How does a small protein hold on to a surface where oily strands run into loops carrying aspartates? It has to cover nonpolar side chains, pair with backbone groups, and replace the water around any polar atom it buries. That is the problem posed by this site on an endonuclease/exonuclease/phosphatase family protein from Rhizobium, and the binder is an 85-residue minibinder. All structures here, and all verdicts on whether an edit helps, harms or leaves binding alone, are computed rather than measured.

Target sequence: MVEVLDPRTPQAPHVPWATLAATVDLGDIGSVLFIGTTAAWRPAAEAARERHAVAISDLDSRHRQVLPTIIAGDLNANTDAASIRYLTGRQSLDGRSVCYYDAWEIAGIEKGDTWTVANPSAADGAEQIIGHTNYHRRFDYVLVGSWNAHPNGRAEVQSAECVFDQPIDGLWPSDHYGVMVDIERQRTWRDR

Starting binder: MDRPRALEFDPDFVIIFRRSDGSGSISFFAVSPDGRIRVVTFNVDPPPSLRRLLESLRDLLSRSRVPLDPDEALEIFLRDFVEDR

The predicted pose of the binder on its target:
Amino acid sequence: MVEVLDPRTPQAPHVPWATLAATVDLGDIGSVLFIGTTAAWRPAAEAARERHAVAISDLDSRHRQVLPTIIAGDLNANTDAASIRYLTGRQSLDGRSVCYYDAWEIAGIEKGDTWTVANPSAADGAEQIIGHTNYHRRFDYVLVGSWNAHPNGRAEVQSAECVFDQPIDGLWPSDHYGVMVDIERQRTWRDR
Amino acid sequence: MDRPRALEFDPDFVIIFRRSDGSGSISFFAVSPDGRIRVVTFNVDPPPSLRRLLESLRDLLSRSRVPLDPDEALEIFLRDFVEDR
């Protein structure tokens, strides 16, 4: 089953953007809510990213399944941004608190920057948008629902790595790197 | 179309999300027969050449250890990507 959350309203028609949530039946493993999303990109758009982060967690609260929810996408904010701090349980927004585990923090190596001038496709944007060439950010995330939201289900992040972080036959696929994360369903800790 | 799309395969799933204009996050996850889950997310911005998208997707799928037919997934992704000609 597939549902689309469009956070745009008549009062805010230009918010970029669409969040897609799908309930996925994994057979004997159980069901999971998988959320793909892209957030506002402008440096000064953190207020819009905050509203979007709250909307994502509200969507999850309505549709979450037994397995921990997976949120994946370009959140266009570094880990110290309010929108990311909210999602990772490091600050509240509008009297709400949630917690998703950031897969890169659990299993990634080094900073995990996905937008960096080491990528020639991003270097032009760094000059035009930022005005500096020493600028790098981790914008792309895989977030996994915590036991707080899923007390009867558990997932363990096994690995996180950047992908598409090198040219393929001289082609850079994007100004962002991608993120690949491996997750195992945890059995009860006695069965481990 | 103006909406994100999802593609589902048989019980060893791939789900791909994208914006209707072909830019934005492309995300999929798949499950291996032993119950491990792999999630990939990748931002496409701006609309890249079709060749760049093909090369990136083929490479990613070739490095995946989930039971996924890369050519079939790529064909479905391309069909969905160009739907609004």

In the starting model, the binder's fourth strand pairs its backbone with the target's Val179, Val181 and Ile183. Its second and third strands cover the nonpolar patch around target Phe34, and its helix reaches target Phe164 and Pro173. Each trial is compared with the parent sequence, the best design up to that point.

What is the expected binding outcome of S27D, in the binder's third strand?

Result: Probably unchanged binding. Aspartate lies against the target's Phe34, as serine does. A charge beside an aromatic ring might seem costly, but the model tolerates it while binder Arg18 picks up contacts with target Leu20, Gly36 and Thr37. The parent sequence keeps Ser27.

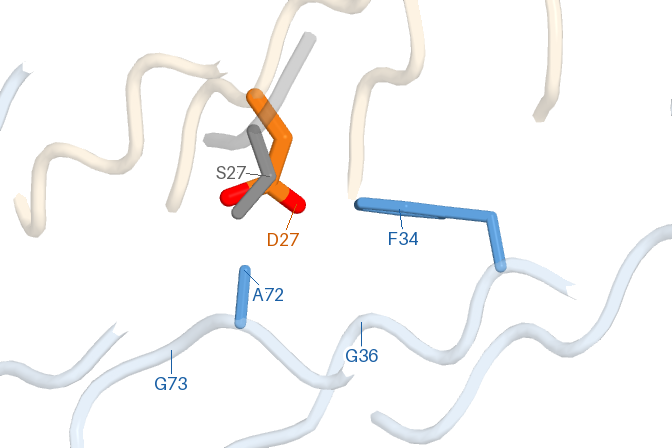
S27D near target Phe34, Gly36, Ala72 and Gly73, with the old side chain in gray, the new one in orange and target residues in blue. Throughout, dashed lines are the polar contacts of just the one model drawn; some don't hold up in repeat predictions, and the text doesn't count them.

Is binding to the target preserved in the N43H variant?

Result: Yes, essentially preserved in the prediction. At this fourth-strand position, histidine repeats asparagine's hydrogen bonds to the target's Asp74 and Ser174 and its contact with His176. Both side chains can donate and accept hydrogen bonds, which may make them interchangeable here. Asn43 stays.

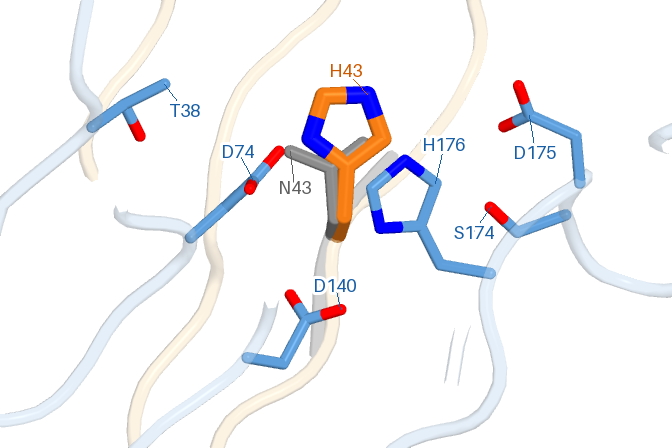
N43H among target Asp74, Asp140, Ser174 and His176.

What's R51M likely to do to binding?

Result: Likely nothing. Neither arginine nor methionine at this helix position keeps in touch with the target, so removing the charge disturbs no lasting interaction. The edit is set aside.

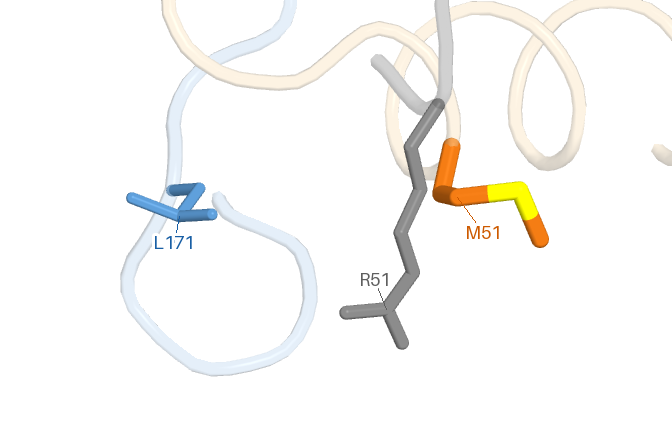
R51M with target Leu171.

What is the expected binding outcome of E8L, S25N and D45N together?

Result: Probably unchanged binding. Binder position 8, in the first strand, is off the interface either way. In the third strand, Ser25 hydrogen-bonds to the target's Thr38 and Asp74, which Asn25 only grazes. In the loop after the fourth strand, Asn45 removes a negative charge from beside target Asp175. Lost bonds and relieved repulsion may cancel, though the trial cannot separate them. None is kept.

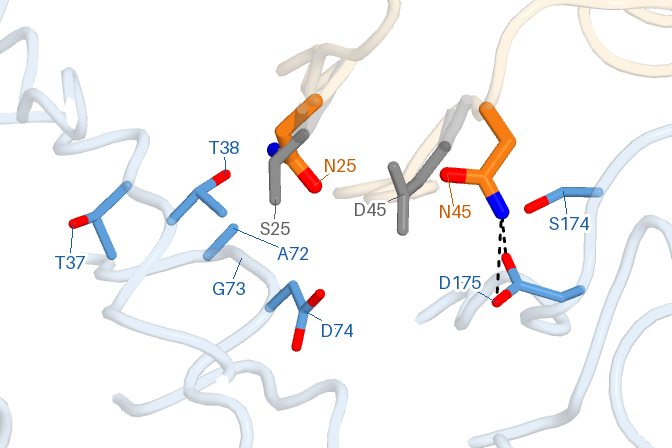
S25N and D45N with target Thr38, Asp74, Ser174 and Asp175.

Is binding preserved in the F29L variant?

Result: Preserved and improved, by prediction. In the third strand, Phe29 touches the target's Val24, Leu26, Val32 and Phe34, whereas leucine retains only Phe34. How could less contact help? Binder Phe17 now reaches target Ala21 and Ile35, and binder Ser27 bonds to the backbone of target Ala72, although binder Asn43 loses its bond to target Asp74. Perhaps a smaller, still nonpolar side chain lets the sheet settle better. F29L enters the parent sequence.

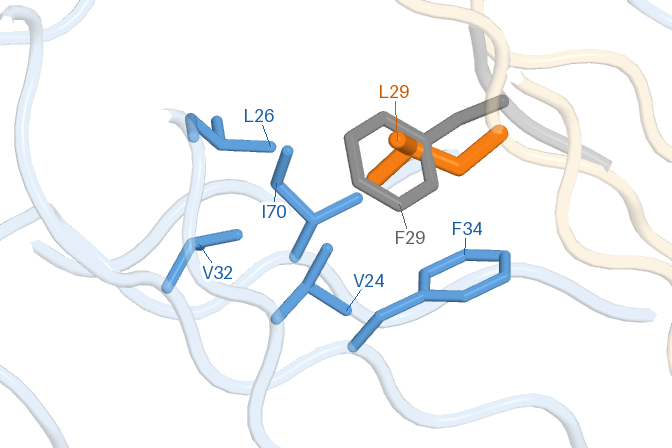
F29L against target Val24, Leu26, Val32, Phe34 and Ile70.

What's P67S likely to do to binding?

Result: Likely nothing. This loop position after the helix stays clear of the target with either residue. Binder Ile37 and Arg52 lose side-chain contact with target Ile183 and Asp169, respectively, at no evident cost. Pro67 remains.

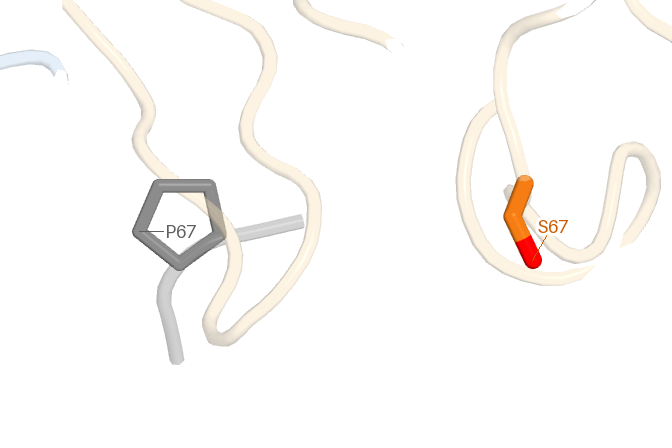
P67S, with the old binder laid onto the new pose and no target residue near enough to draw.

What is the expected binding outcome of combining D21Y, S23Y and T41L?

Result: Probably diminished binding. In the binder, loop residue Tyr21 finds the target's Trp17, while third-strand Tyr23 finds no partner. Fourth-strand Leu41 keeps the backbone pairing with target Val179 but loses threonine's hydrogen bond to Gly73 and brings a nonpolar group against Asp140. Binder Phe13 and Ile15 also leave target Val24 and Phe34. Crowding at position 41 is plausible, but the tyrosines could share the blame. All three are dropped.

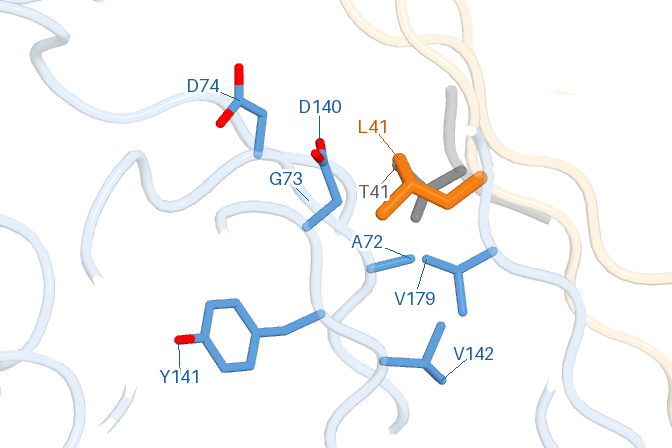
T41L beside target Ala72, Gly73, Asp140 and Val179.

Is binding preserved in the S64R variant?

Result: Preserved and improved, according to the model. Neither serine nor arginine at this helix position makes a lasting contact here. The gains appear elsewhere, with binder Phe13 meeting target Ala22 and Phe34, and binder Ile15 meeting target Leu20, while other contacts lapse. A positive charge may suit the nearby target Glu161 and Asp182, but the contacts do not establish that. S64R joins the parent sequence.

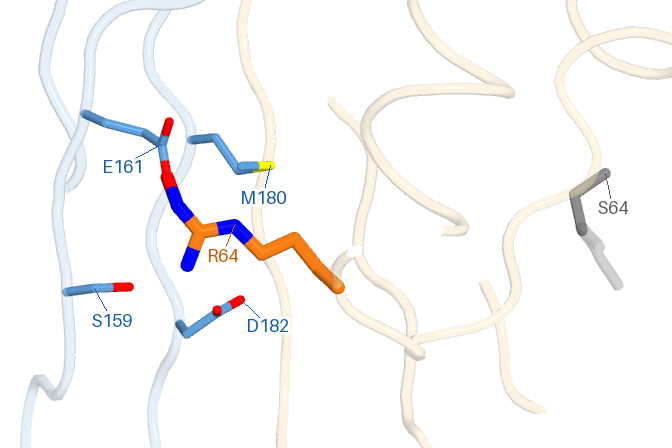
S64R near target Glu161, Met180 and Asp182, with the old binder laid onto the new pose.

What are D2I, A6E and T41A together likely to do to binding?

Result: Likely diminish it. Near the binder's N-terminus, Ile2 merely brushes the target's Phe164, and Glu6 forfeits alanine's contact with target Leu20, a poor partner for a carboxylate. Binder Ala41 keeps threonine's contacts with target Ala72, Gly73 and Val179. The binder also moves, and its Asn43 loses hydrogen bonds to target Asp140 and His176. No single edit can be blamed, and none is retained.

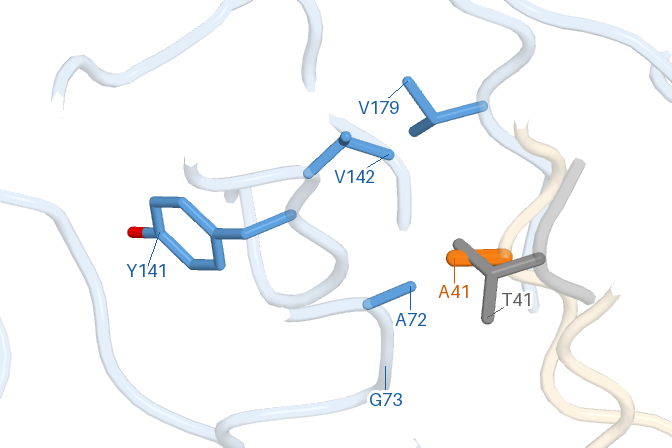
T41A beside target Ala72, Gly73, Val142 and Val179.

What is the expected binding outcome of E8Q?

Result: Probably unchanged binding. Glutamine, like glutamate and leucine before it, makes no lasting target contact from this first-strand position, so its charge seems to matter little. Glu8 stays.

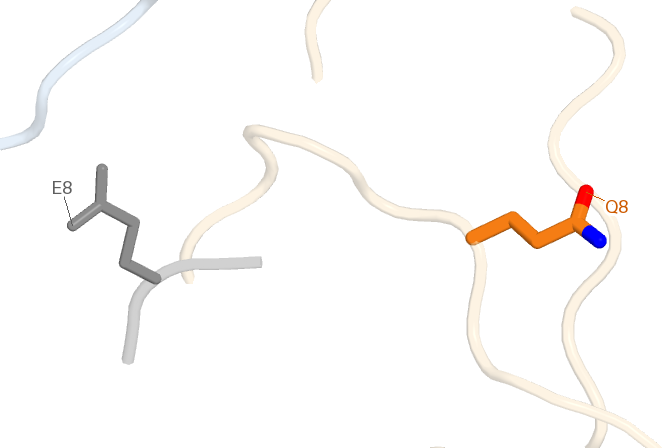
E8Q, with the old binder laid onto the new pose and no target residue within drawing range.

Is binding preserved in the variant carrying V31H, R36L and D45K?

Result: Yes, essentially preserved, as modelled. Each new residue inherits the old contacts. Third-strand His31 rests against the target's Leu26 and Ile29, fourth-strand Leu36 against target Asp182, and Lys45 keeps the backbone bond to target Pro173 and the contact with Ser174. Reversing the charge at position 45 creates no salt bridge with target Asp175. The parent sequence is unchanged.

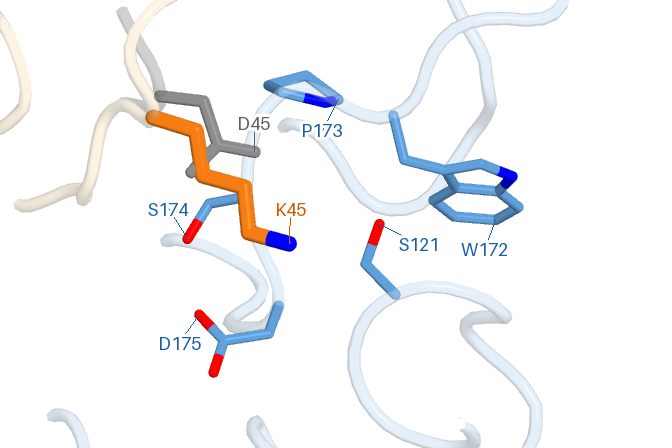
D45K alongside target Ser121, Trp172, Pro173, Ser174 and Asp175.

What's L57I likely to do to binding?

Result: Likely diminish it. From the helix, Leu57 touches the target's Phe164. Isoleucine loses that contact, the binder repositions, and its Asn43 lets go of target Asp140. Isoleucine branches closer to the backbone and suits helices less well, which may alter how this helix sits. Leu57 is kept.

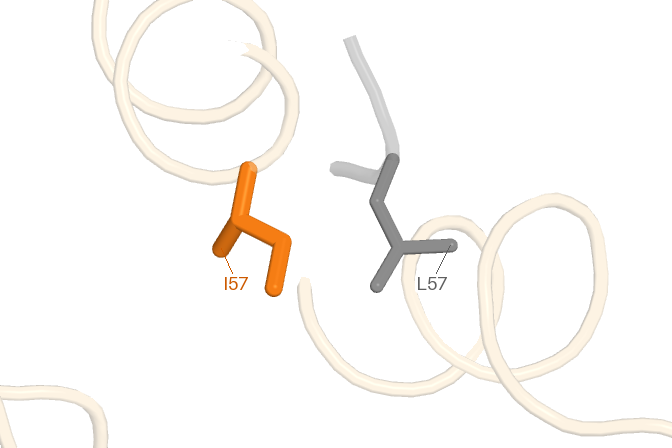
L57I, with the old binder laid onto the new pose and no target residue close enough to show.

What is the expected binding outcome of L29A?

Result: Probably greatly diminished binding. In the parent sequence, Leu29 touches both Leu26 and Phe34 of the target, but alanine reaches only Phe34. The binder slides, and its Phe13 and Ile15 lose contacts with target Ala22, Leu20 and Gly36. Taken with F29L, this suggests a preferred size, with phenylalanine somewhat bulky and alanine much too small to fill the space. Leu29 stays.

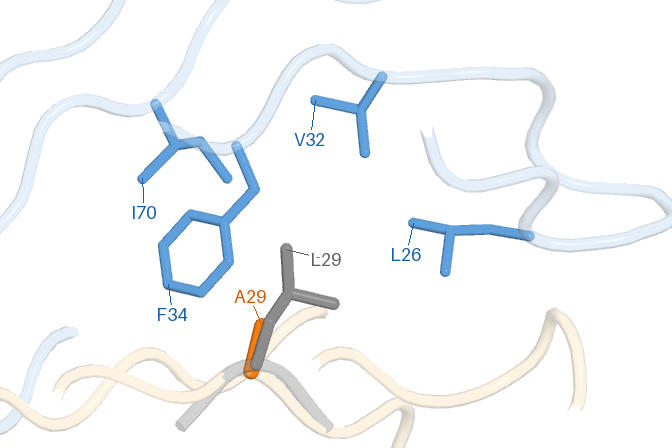
L29A facing target Leu26, Val32, Phe34 and Ile70.

Is binding preserved in the R52E variant?

Result: Yes, it is predicted to be essentially preserved. Arg52, in the helix, only skims the target's Ile168 and Asp169, and glutamate makes no lasting contact. The binder shifts and its second strand trades some nonpolar contacts for others. There seems to be little interaction for the charge reversal to spoil. Arg52 remains.

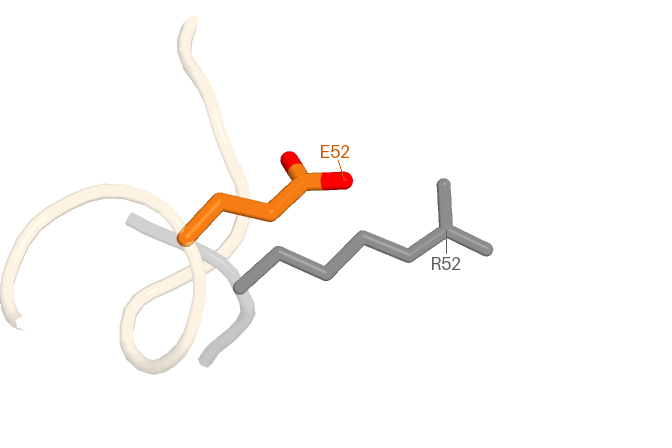
R52E, with the old binder laid onto the new pose and no target residue near enough to appear.

What are R38H, D45R and P46D together likely to do to binding?

Result: Likely enhance it greatly. In the fourth strand, His38 replaces arginine's salt bridge to the target's Asp182 with a hydrogen bond and gives up contact with Met180. Binder Arg64 now forms a salt bridge with that aspartate. In the loop, Arg45 keeps the backbone bond to target Pro173, lies against that proline, and adds hydrogen bonds to target Ser121 and the Trp172 backbone. Binder Asp46 has no target partner.

Arginine's long, multi-donor side chain may achieve what asparagine and lysine do not at position 45, but the credit belongs to the three edits jointly. All enter the parent sequence.

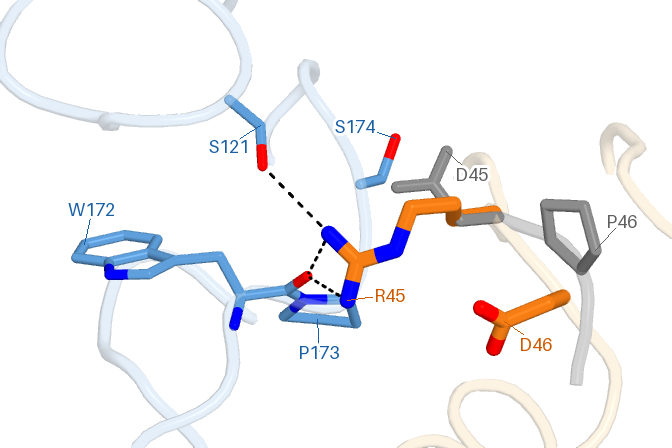
D45R and P46D with target Ser121, Trp172, Pro173 and Ser174.

What is the expected binding outcome of F42R, R45N and L57I together?

Result: Probably greatly diminished binding. Fourth-strand Arg42 still touches the target's Phe164 and adds Pro173 and Gly178, but puts a charge where an aromatic ring meets nonpolar surface. Binder Asn45 exchanges arginine's network for a hydrogen bond to target Asp175. Ile57 does contact target Phe164 this time, so its earlier penalty may involve more than reach. Binder Phe13 also leaves target Ala22, Val24 and Phe34. The causes cannot be separated, and all three edits are discarded.

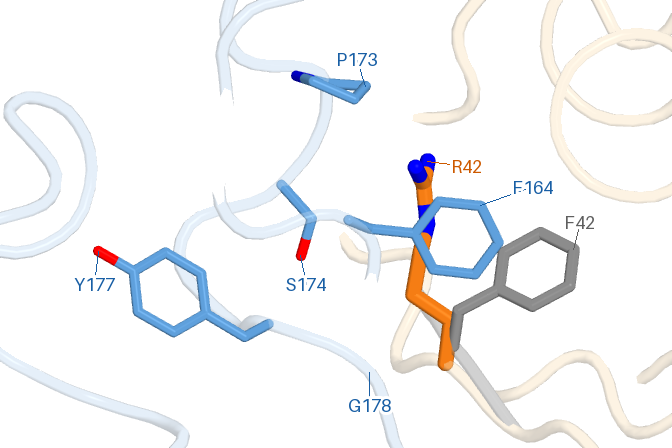
F42R near target Phe164, Pro173, Ser174 and Gly178.

The best design overall carries F29L, R38H, D45R, P46D and S64R. It is predicted to bind far better than the starting binder, and its interface is modelled with confidence.

Final binder: MDRPRALEFDPDFVIIFRRSDGSGSISFLAVSPDGRIHVVTFNVRDPPSLRRLLESLRDLLSRRRVPLDPDEALEIFLRDFVEDR

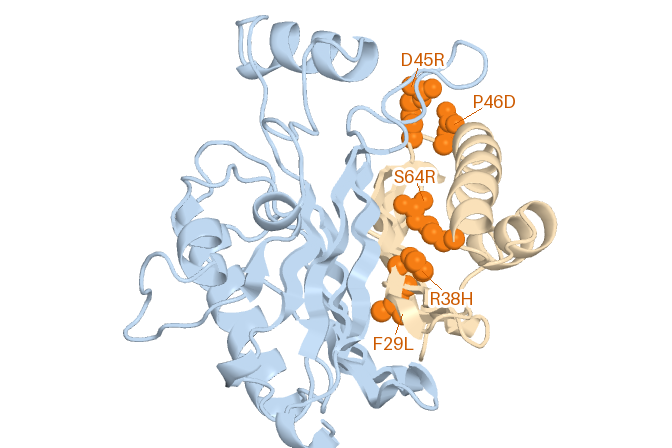
The whole final complex, with the target in pale blue, the binder in pale orange and side chains that differ from the start as orange spheres.

So what does this target want? The predictions favor a binder strand whose Ile37, Val39 and Thr41 pair with the backbone of target Ile183, Val181 and Val179. They favor nonpolar cover for the surface from target Leu20 to Phe34, supplied by binder Phe13, Ile15, Phe17 and, most clearly, a medium-sized leucine at 29. Around target Phe164, the preferred design places Phe42, Leu53 and Leu60, with leucine also retained at 57.

At the polar margins, the predictions favor hydrogen-bonding side chains and positive charge. Binder Asn43 meets target Asp140 and His176, binder Arg45 meets target Ser121 and Trp172, and binder His38 meets target Asp182. Binder Arg64 forms salt bridges with target Glu161 and Asp182 in the final model.

The clearest edits to avoid are alanine at binder position 29 and isoleucine at 57. Glutamate at 6, leucine or alanine at 41, and arginine at 42 are suspect, though each appears only alongside other edits. Changes at 8, 51 and 67 make little difference to predicted binding.